Our target was an anti-sigma factor antagonist from Streptomyces, possibly just one domain of it: MEEGQYYPRLDGPRRAAGGTTVLELRGDLDILAVSVLSDRLDEFTGAQGADLVIDLRAVTFIDCAGLSLLSRARHRTRQRGGRLRLTGVVAGGSVARLLRMTGLRGDFETVPEEAGSEDALAADGADRDGLPAGADDIAVA

The site was mostly helical, with a nonpolar patch, a cluster of arginines and an aspartate. The binder was a nanobody, which began as: QVQLQESGGGLVQAGGSLRLSCAASGSISSVLEDTWYRQAPGKQREWVATMFLFFLTDYASSVEGRFTLSRDNAKNTVYLQMNSLKPEDTAVYYCNLRLGSKQYWGQGTQVTVSS

Backbone model:
């Protein structure tokens, strides 16, 4: 059971405002991540016109094997008329450094981390549907 | 500068196999992508297969399951193994190597598949 905090995982999908699908990658993105995550990512990147955001804030390490997952996801999405964006690329972090060192930072569109979660909170007004019992139930994670 | 040399093309009967090679020489830095394209007479250049950062690959649907990329890092050579060839695979095949912000192209090698 190699499922500690460094084990590569894909959490989601999570639906965000506007029909965007958010996929959270976690742990070390290395050669093990290639073997355990590729098929799961292919399920999302193989869809026609997919609108995907890959959230990287929980990534603990990345090397060129892990970066190949992102490059392949971008390529597959573009081949099918879709859109792939990254979020959680922390300045000075492992992902940002590798993108700079490889010259790939221009390949990826990035978005601010909070873009999706603000809408869920703003939608929870006082009298919508009248019954917000467990009101946080409508929030996406 | 980088120079690419394709080889391995030729004439083969349908159902046959060929292996294309793309050897890179010169000042080779980090390879970001190794890509094969093909162009049949009168058609636009078509993407065939890409290897990303020496690890993952992807293939055009028309060749998936029949074509396989591999790489010999010591020789800076990428291979395209082409099995179960069809007349529709007839084209000039070009390799492309992406290093940083620059791309390099080979001269092309002809593949002809007869029935």
């Amino acid at each position: 059971m190699e499922e500690g905090q460094y084990y590569p995982r894909l959490d989601g999908p999570r639906r965000a405002a506007g029909g965007t699908t958010v996929l959270e990658l976690r742990g070390d993105l290395d050669i093990l991540a290639v073997s355990v995550l590729s098929d799961r990512l292919d399920e999302f990147t193989g869809a026609q016109g997919a609108d995907l955001v890959i959230d990287l804030r929980a990534v603990t390490f990345i090397d060129c094997a892990g970066l190949s997952l992102l490059s392949r996801a971008r390529h597959r999405t573009r081949q099918r008329g879709g859109r792939l964006r990254l979020t959680g690329v922390v300045a000075g972090g492992s992902v940002a450094r590798l993108l700079r060192m490889t010259g790939l930072r221009g390949d990826f569109e990035t978005v601010p981390e909070e873009a999706g979660s603000e809408d869920a909170l703003a939608a929870d007004g006082a009298d919508r549907d009248g019954l917000p019992a467990g009101a946080d139930d409508i929030a996406v994670a | 500068q980088v120079q690419l040399q394709e080889s391995g093309g030729g004439l083969v009967q349908a159902g046959g196999s060929l292996r294309l090679s793309c050897a890179a020489s010169g000042s080779i830095s980090s390879v970001l992508e190794d890509t094969w394209y093909r162009q049949a007479p009168g058609k636009q250049r078509e993407w065939v297969a890409t290897m990303f950062l020496f690890f993952l690959t992807d293939y055009a649907s028309s060749v998936e399951g029949r074509f396989t990329l591999s790489r010999d890092n010591a020789k800076n050579t990428v291979y395209l193994q082409m099995n179960s060839l069809k007349p529709e695979d007839t084209a000039v095949y070009y390799c492309n190597l992406r290093l940083g912000s620059k791309q390099y192209w080979g001269q092309g090698t002809q593949v002809t598949v007869s029935s």

Every gain, loss and tie here was a computed estimate rather than a measurement, as was every structure. Numbering runs sequentially along each chain, without an antibody scheme.

Let's get our bearings. The nanobody's CDR2 loop lay against the target's helices, and its framework residue W47 rested on target H75 and Q79. CDR1 reached target T102 and L104, while CDR3 met D107. Each trial made swaps in the baseline, meaning the best design so far.

## Trial 1: L56Y/D58L/R98Y

We begin with L56Y/D58L/R98Y. Binder L56 sat against target V34, S68, L69 and R72, while D58 formed salt bridges with target R72 and R76, and R98 with D107. The variant underperformed badly in silico. It had no reliable pose, so we can only suspect the lost charge pairs or the bulkier tyrosine.

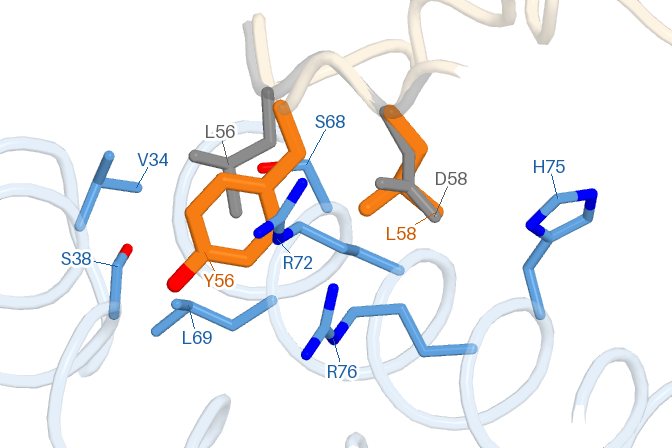
L56Y and D58L are laid onto the baseline pose near target V34, R72 and R76, with old side chains gray, new ones orange and target residues blue. Dashes in these pictures mark polar contacts in a single prediction; the text counts only contacts that most of the models share.

## Trial 2: L56P

L56P alone replaced the leucine lying on target V34, S68, L69 and R72. This was predicted to weaken binding greatly. The binder shifted, and the proline's only contact was a backbone hydrogen bond to R72. Proline probably lacked leucine's reach, and it may also have constrained the loop.

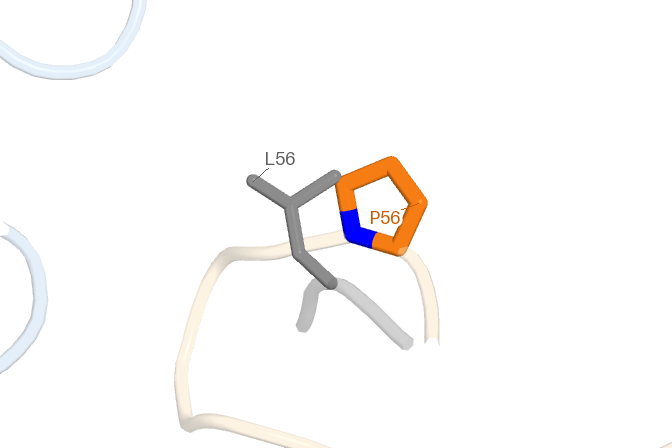
L56P is shown with the old binder laid onto the new pose.

## Trial 3: F55N/L56I/R98K

F55N/L56I/R98K changed the ring covering target I31, C64 and A65, that same leucine, and the partner of target D107. In silico, it underperformed by a wide margin. N55 made no lasting contact, though binder F54 moved onto C64 and A65. I56 lost target L69, while K98 kept the salt bridge. Disturbed CDR2 packing seemed the likelier cause, but no swap was isolated.

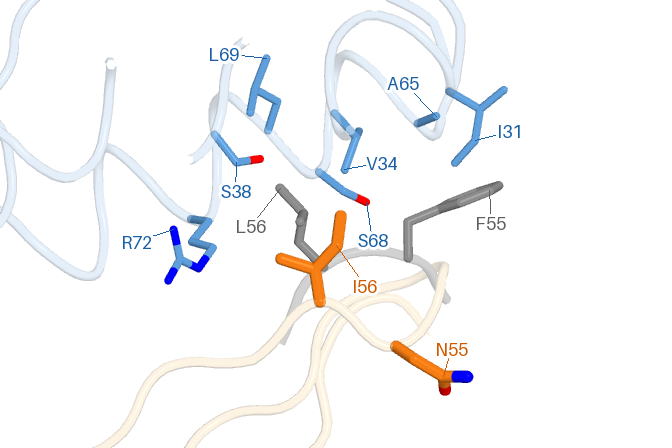
L56I and F55N appear beside target I31, V34, A65 and L69.

## Trial 4: L56F

Now consider L56F, which put an aromatic ring where leucine met target V34, S68, L69 and R72. Binding was predicted to weaken sharply, and no dependable pose emerged. Both residues are hydrophobic, so the result suggested that size and shape mattered here too.

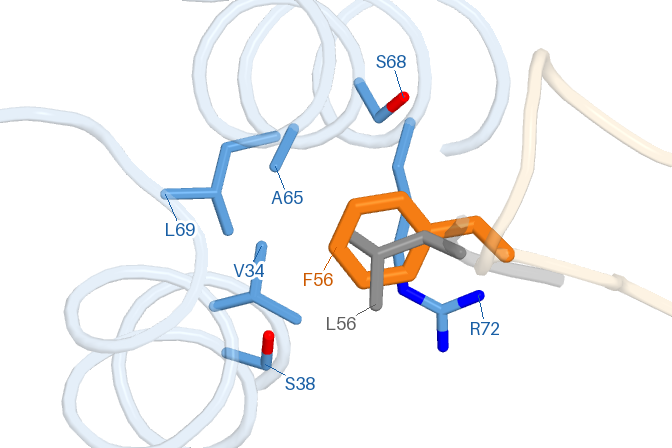
L56F is shown among target V34, S68, L69 and R72.

## Trial 5: L32S

Over in CDR1, L32S put a small polar residue in place of the leucine touching target T102 and L104. Predicted binding was essentially unchanged, and the swap was not kept. Serine only grazed those residues, so the leucine's packing had apparently contributed little.

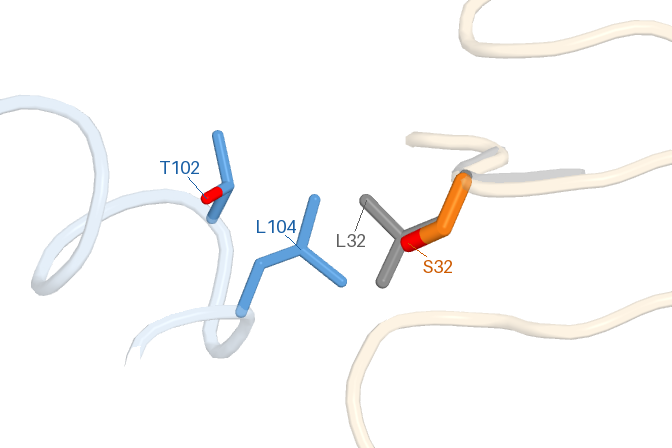
L32S is shown next to target T102 and L104.

## Trial 6: L32F/L53G/D58T

L32F/L53G/D58T changed that leucine again, along with L53, which lay against target C64, L67, S68 and L104, and D58, the partner of target R72 and R76. The combination underperformed heavily in silico. In a shifted pose, F32 had no stable contact, while G53 and T58 merely brushed the target. Lost packing and lost salt bridges were both plausible causes.

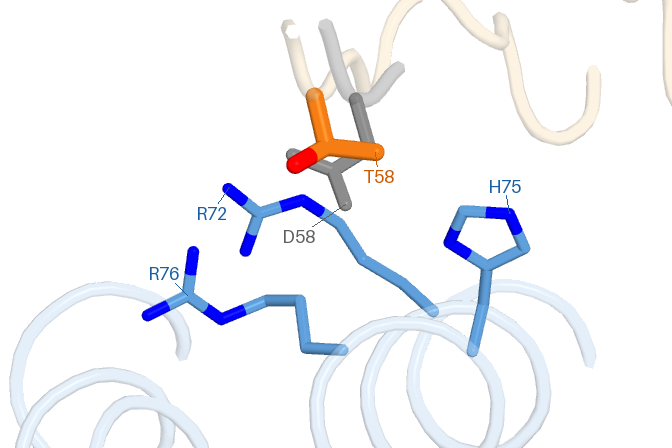
D58T appears with target R72, H75 and R76.

## Trial 7: R98E

R98E reversed the charge of the residue paired with target D107. It was predicted to weaken binding severely. The pose moved, and E98 sat close to the aspartate, negative beside negative. Most likely an attraction had become a repulsion.

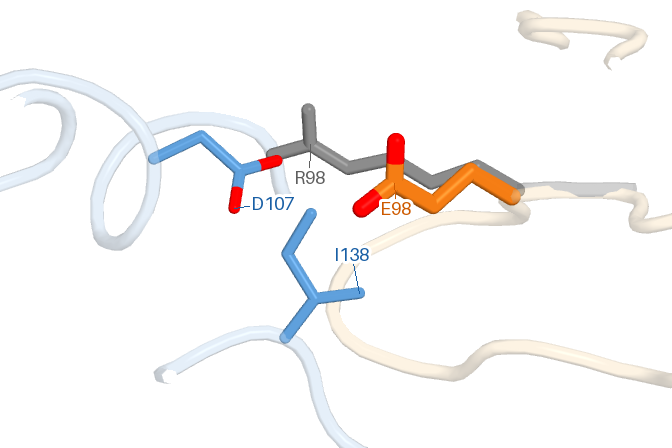
R98E is shown near target D107 and I138, with the old binder laid onto the new pose.

## Trial 8: L53I

L53I moved the branch point of the side chain touching target C64, L67, S68 and L104. The variant underperformed in silico. I53 held on to S68 alone, the binder shifted, and its F55 lost target I31 and C64. Branching next to the backbone may have changed how the loop settled.

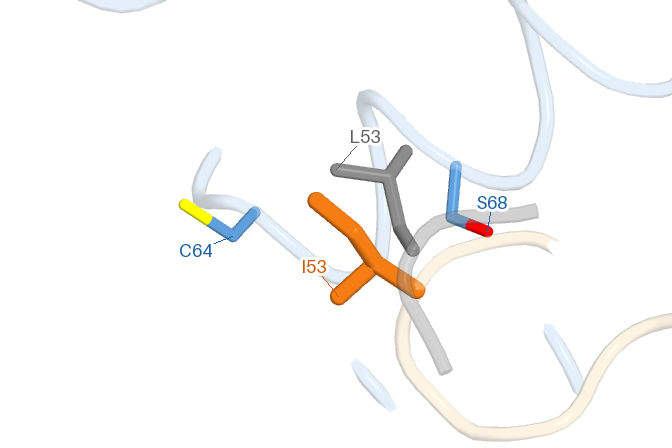
L53I is shown by target C64 and S68, with the old binder laid onto the new pose.

## Trial 9: F55H

With the starting design still the baseline, F55H put a smaller, more polar ring where phenylalanine covered target I31, C64 and A65. It outperformed the start in silico and became the baseline.

Notice that H55 itself made no persistent contact. Its neighbor F54 took over the patch, and binder T50 gained a hydrogen bond to target H75. Meanwhile L53 traded its packing for a backbone hydrogen bond to target S68, and binder E33 no longer sat near the like-charged target D107. The benefit probably came from this rearrangement as a whole, since F54 had also moved in during unsuccessful trials.

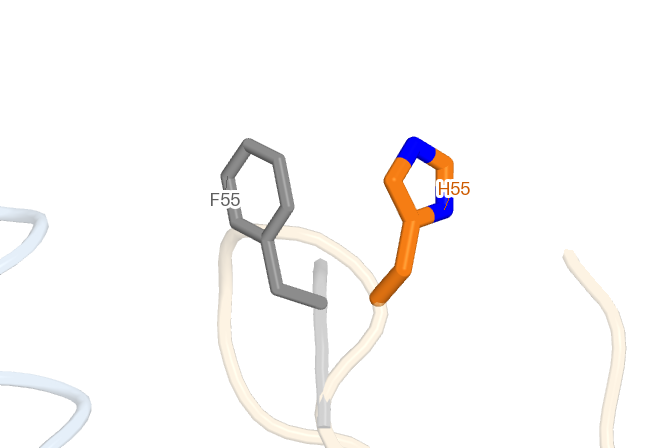
F55H is shown with the old binder laid onto the new pose.

## Trial 10: L32F/F54P/S101R

Next came L32F/F54P/S101R. In the new baseline, L32 touched target L104, F54 covered I31, C64 and A65, and binder S101 skimmed target G103. These swaps were predicted to weaken binding greatly, and the binder could not be placed with confidence. Losing the ring on the nonpolar patch was a natural suspect, though the other swaps may have contributed.

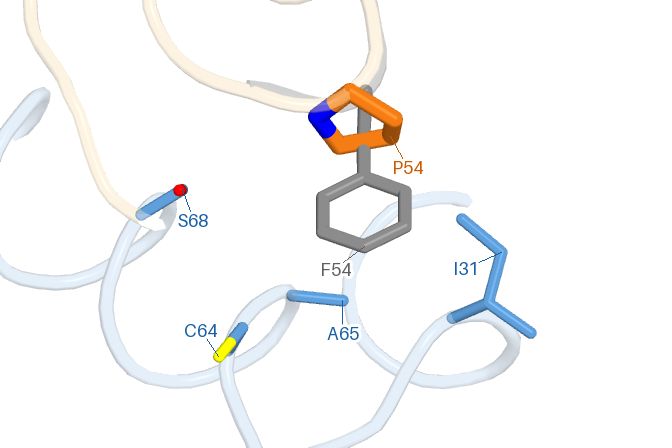
F54P appears against target I31, C64, A65 and S68.

## Trial 11: F52I/L56F/D58N

Take F52I/L56F/D58N. F52 rested on target S71, R72 and H75, L56 on V34, S68 and R72, and D58 now paired with R76 and R80. In silico, this variant underperformed drastically, with no trustworthy pose. L56F had been costly alone, so we cannot tell what the other swaps added.

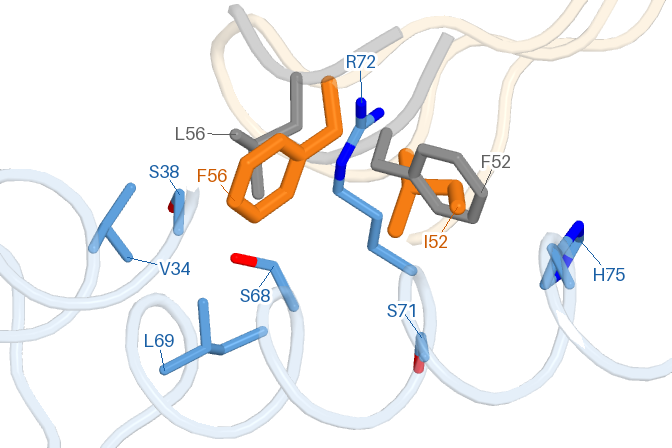
L56F and F52I are shown with target V34, S68, R72 and H75.

## Trial 12: L53E/R98K/S101A

L53E/R98K/S101A altered the leucine whose backbone bonded to target S68, the arginine paired with D107, and the serine skimming G103. Together the swaps were predicted to strengthen binding, and all were carried forward alongside H55.

K98 preserved the salt bridge, while E53 only brushed S68 and A101 stayed marginal at G103. Those contacts did not explain the gain, and no single swap could take the credit.

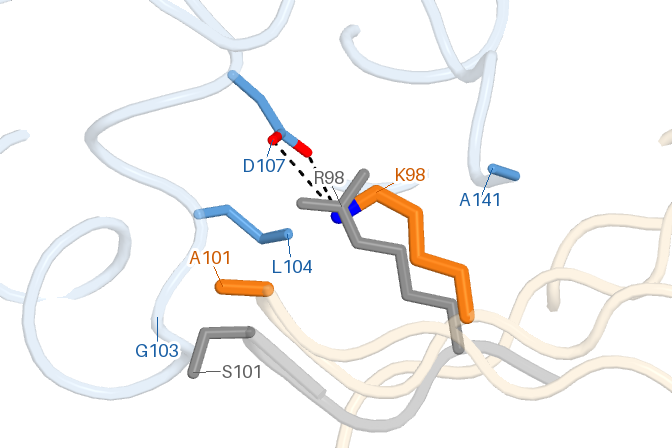
R98K and S101A appear near target G103, L104 and D107.

## Trial 13: F52E/E53T/L56N

F52E/E53T/L56N replaced the ring on target S71, R72 and H75, the glutamate near S68, and the leucine on V34, S68 and R72. It underperformed the new baseline by a long way in silico. The pose shifted, E52 formed a salt bridge with R72, N56 made only a backbone hydrogen bond to it, and T53 had no steady partner. Apparently the new polar contacts could not make up for what was removed.

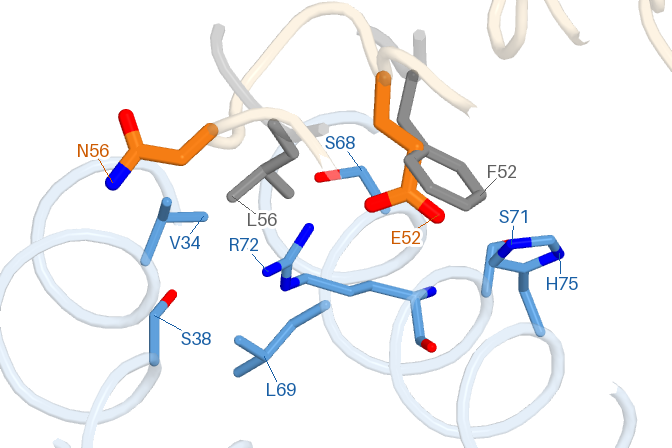
F52E and L56N are shown among target V34, S71, R72 and H75.

## Trial 14: E53N

What about E53N, a shorter, neutral residue for the glutamate that hardly reached target S68? Binding was predicted to weaken substantially. N53 settled against S68, but binder F54 lost target I31 and C64, and T50 lost its hydrogen bond to H75. Position 53 may therefore have acted through the placement of its neighbors.

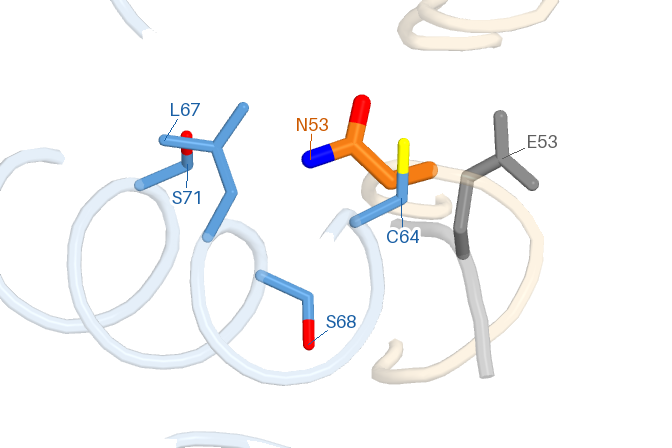
E53N appears beside target C64, L67, S68 and S71.

## Trial 15: F52N/L56E/G100Y

F52N/L56E/G100Y changed the ring and leucine flanking target R72, plus a CDR3 glycine in faint contact with target T102, G103 and L104. The design underperformed severely in silico and yielded no credible pose. Stripping hydrophobic side chains from CDR2 was a likely cause, although the tyrosine's bulk could not be excluded.

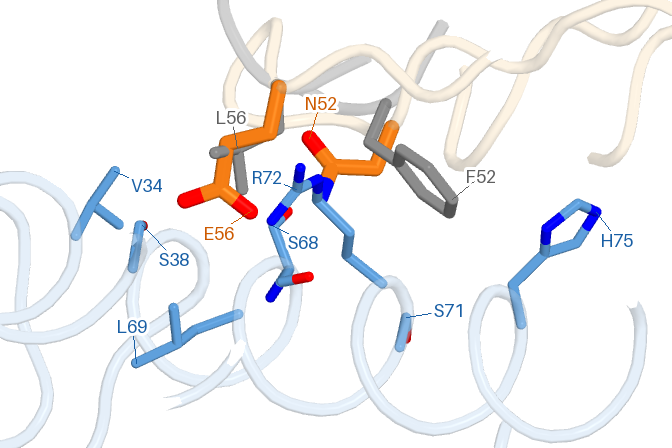
L56E and F52N are laid onto the baseline pose near target V34, S68, R72 and H75.

## Trial 16: E33V

E33V removed a CDR1 charge that only grazed target S71. It performed about level with the baseline in silico and was not adopted. V33 had no consistent contact, while binder S30 gained a hydrogen bond to the backbone of target T102. Position 33 seemed peripheral in this pose.

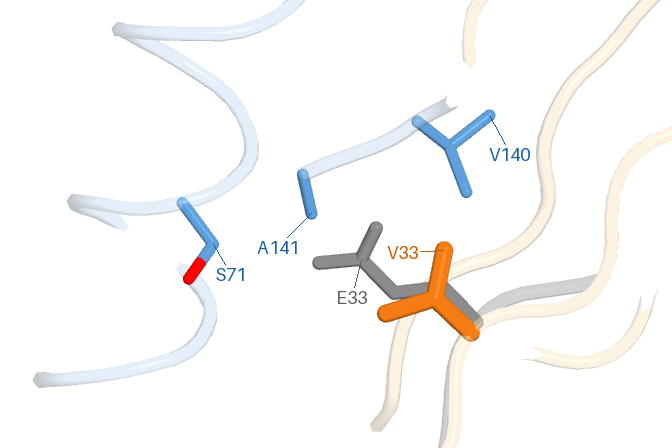
E33V is shown with target S71, V140 and A141.

## What the predictions favored

The best design overall carried L53E/F55H/R98K/S101A. It outperformed the start in silico, with a confidently modelled interface, and read: QVQLQESGGGLVQAGGSLRLSCAASGSISSVLEDTWYRQAPGKQREWVATMFEFHLTDYASSVEGRFTLSRDNAKNTVYLQMNSLKPEDTAVYYCNLKLGAKQYWGQGTQVTVSS

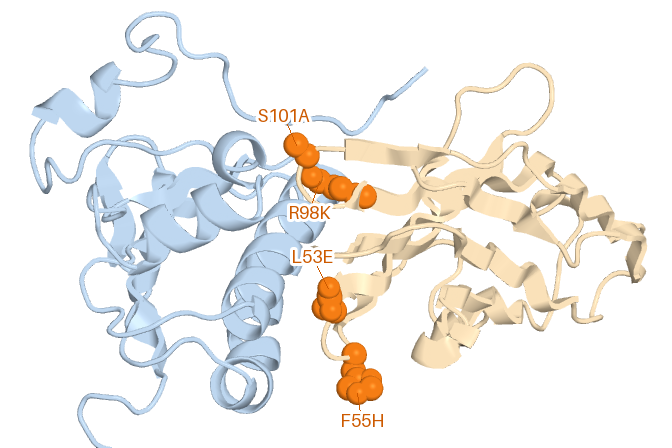
The final complex is shown with the target pale blue, the binder pale orange and the side chains that differ from the start as orange spheres.

So what did this target want? The predictions favored hydrophobic CDR2 side chains against its helices: F52 on target S71, R72 and H75, F54 on I31, C64 and A65, and L56 on V34, S68 and R72. Every variant replacing that leucine fared far worse. Binder W47 and T50 at target H75, and T57's backbone at R72, added support but were never varied.

Around that core, the predictions favored complementary charges, with an acid at binder position 58 facing target R76 and R80, and lysine or arginine at 98 facing D107. They also preferred histidine to phenylalanine at 55 and glutamate to asparagine at 53, although neither preferred residue made much contact. Positions 32 and 33 each tolerated a lone swap.

The things to avoid, by these predictions, were proline or an aromatic ring at 56, an acid at 98 and, on the evidence of combined swaps only, giving up F52, F54 or D58.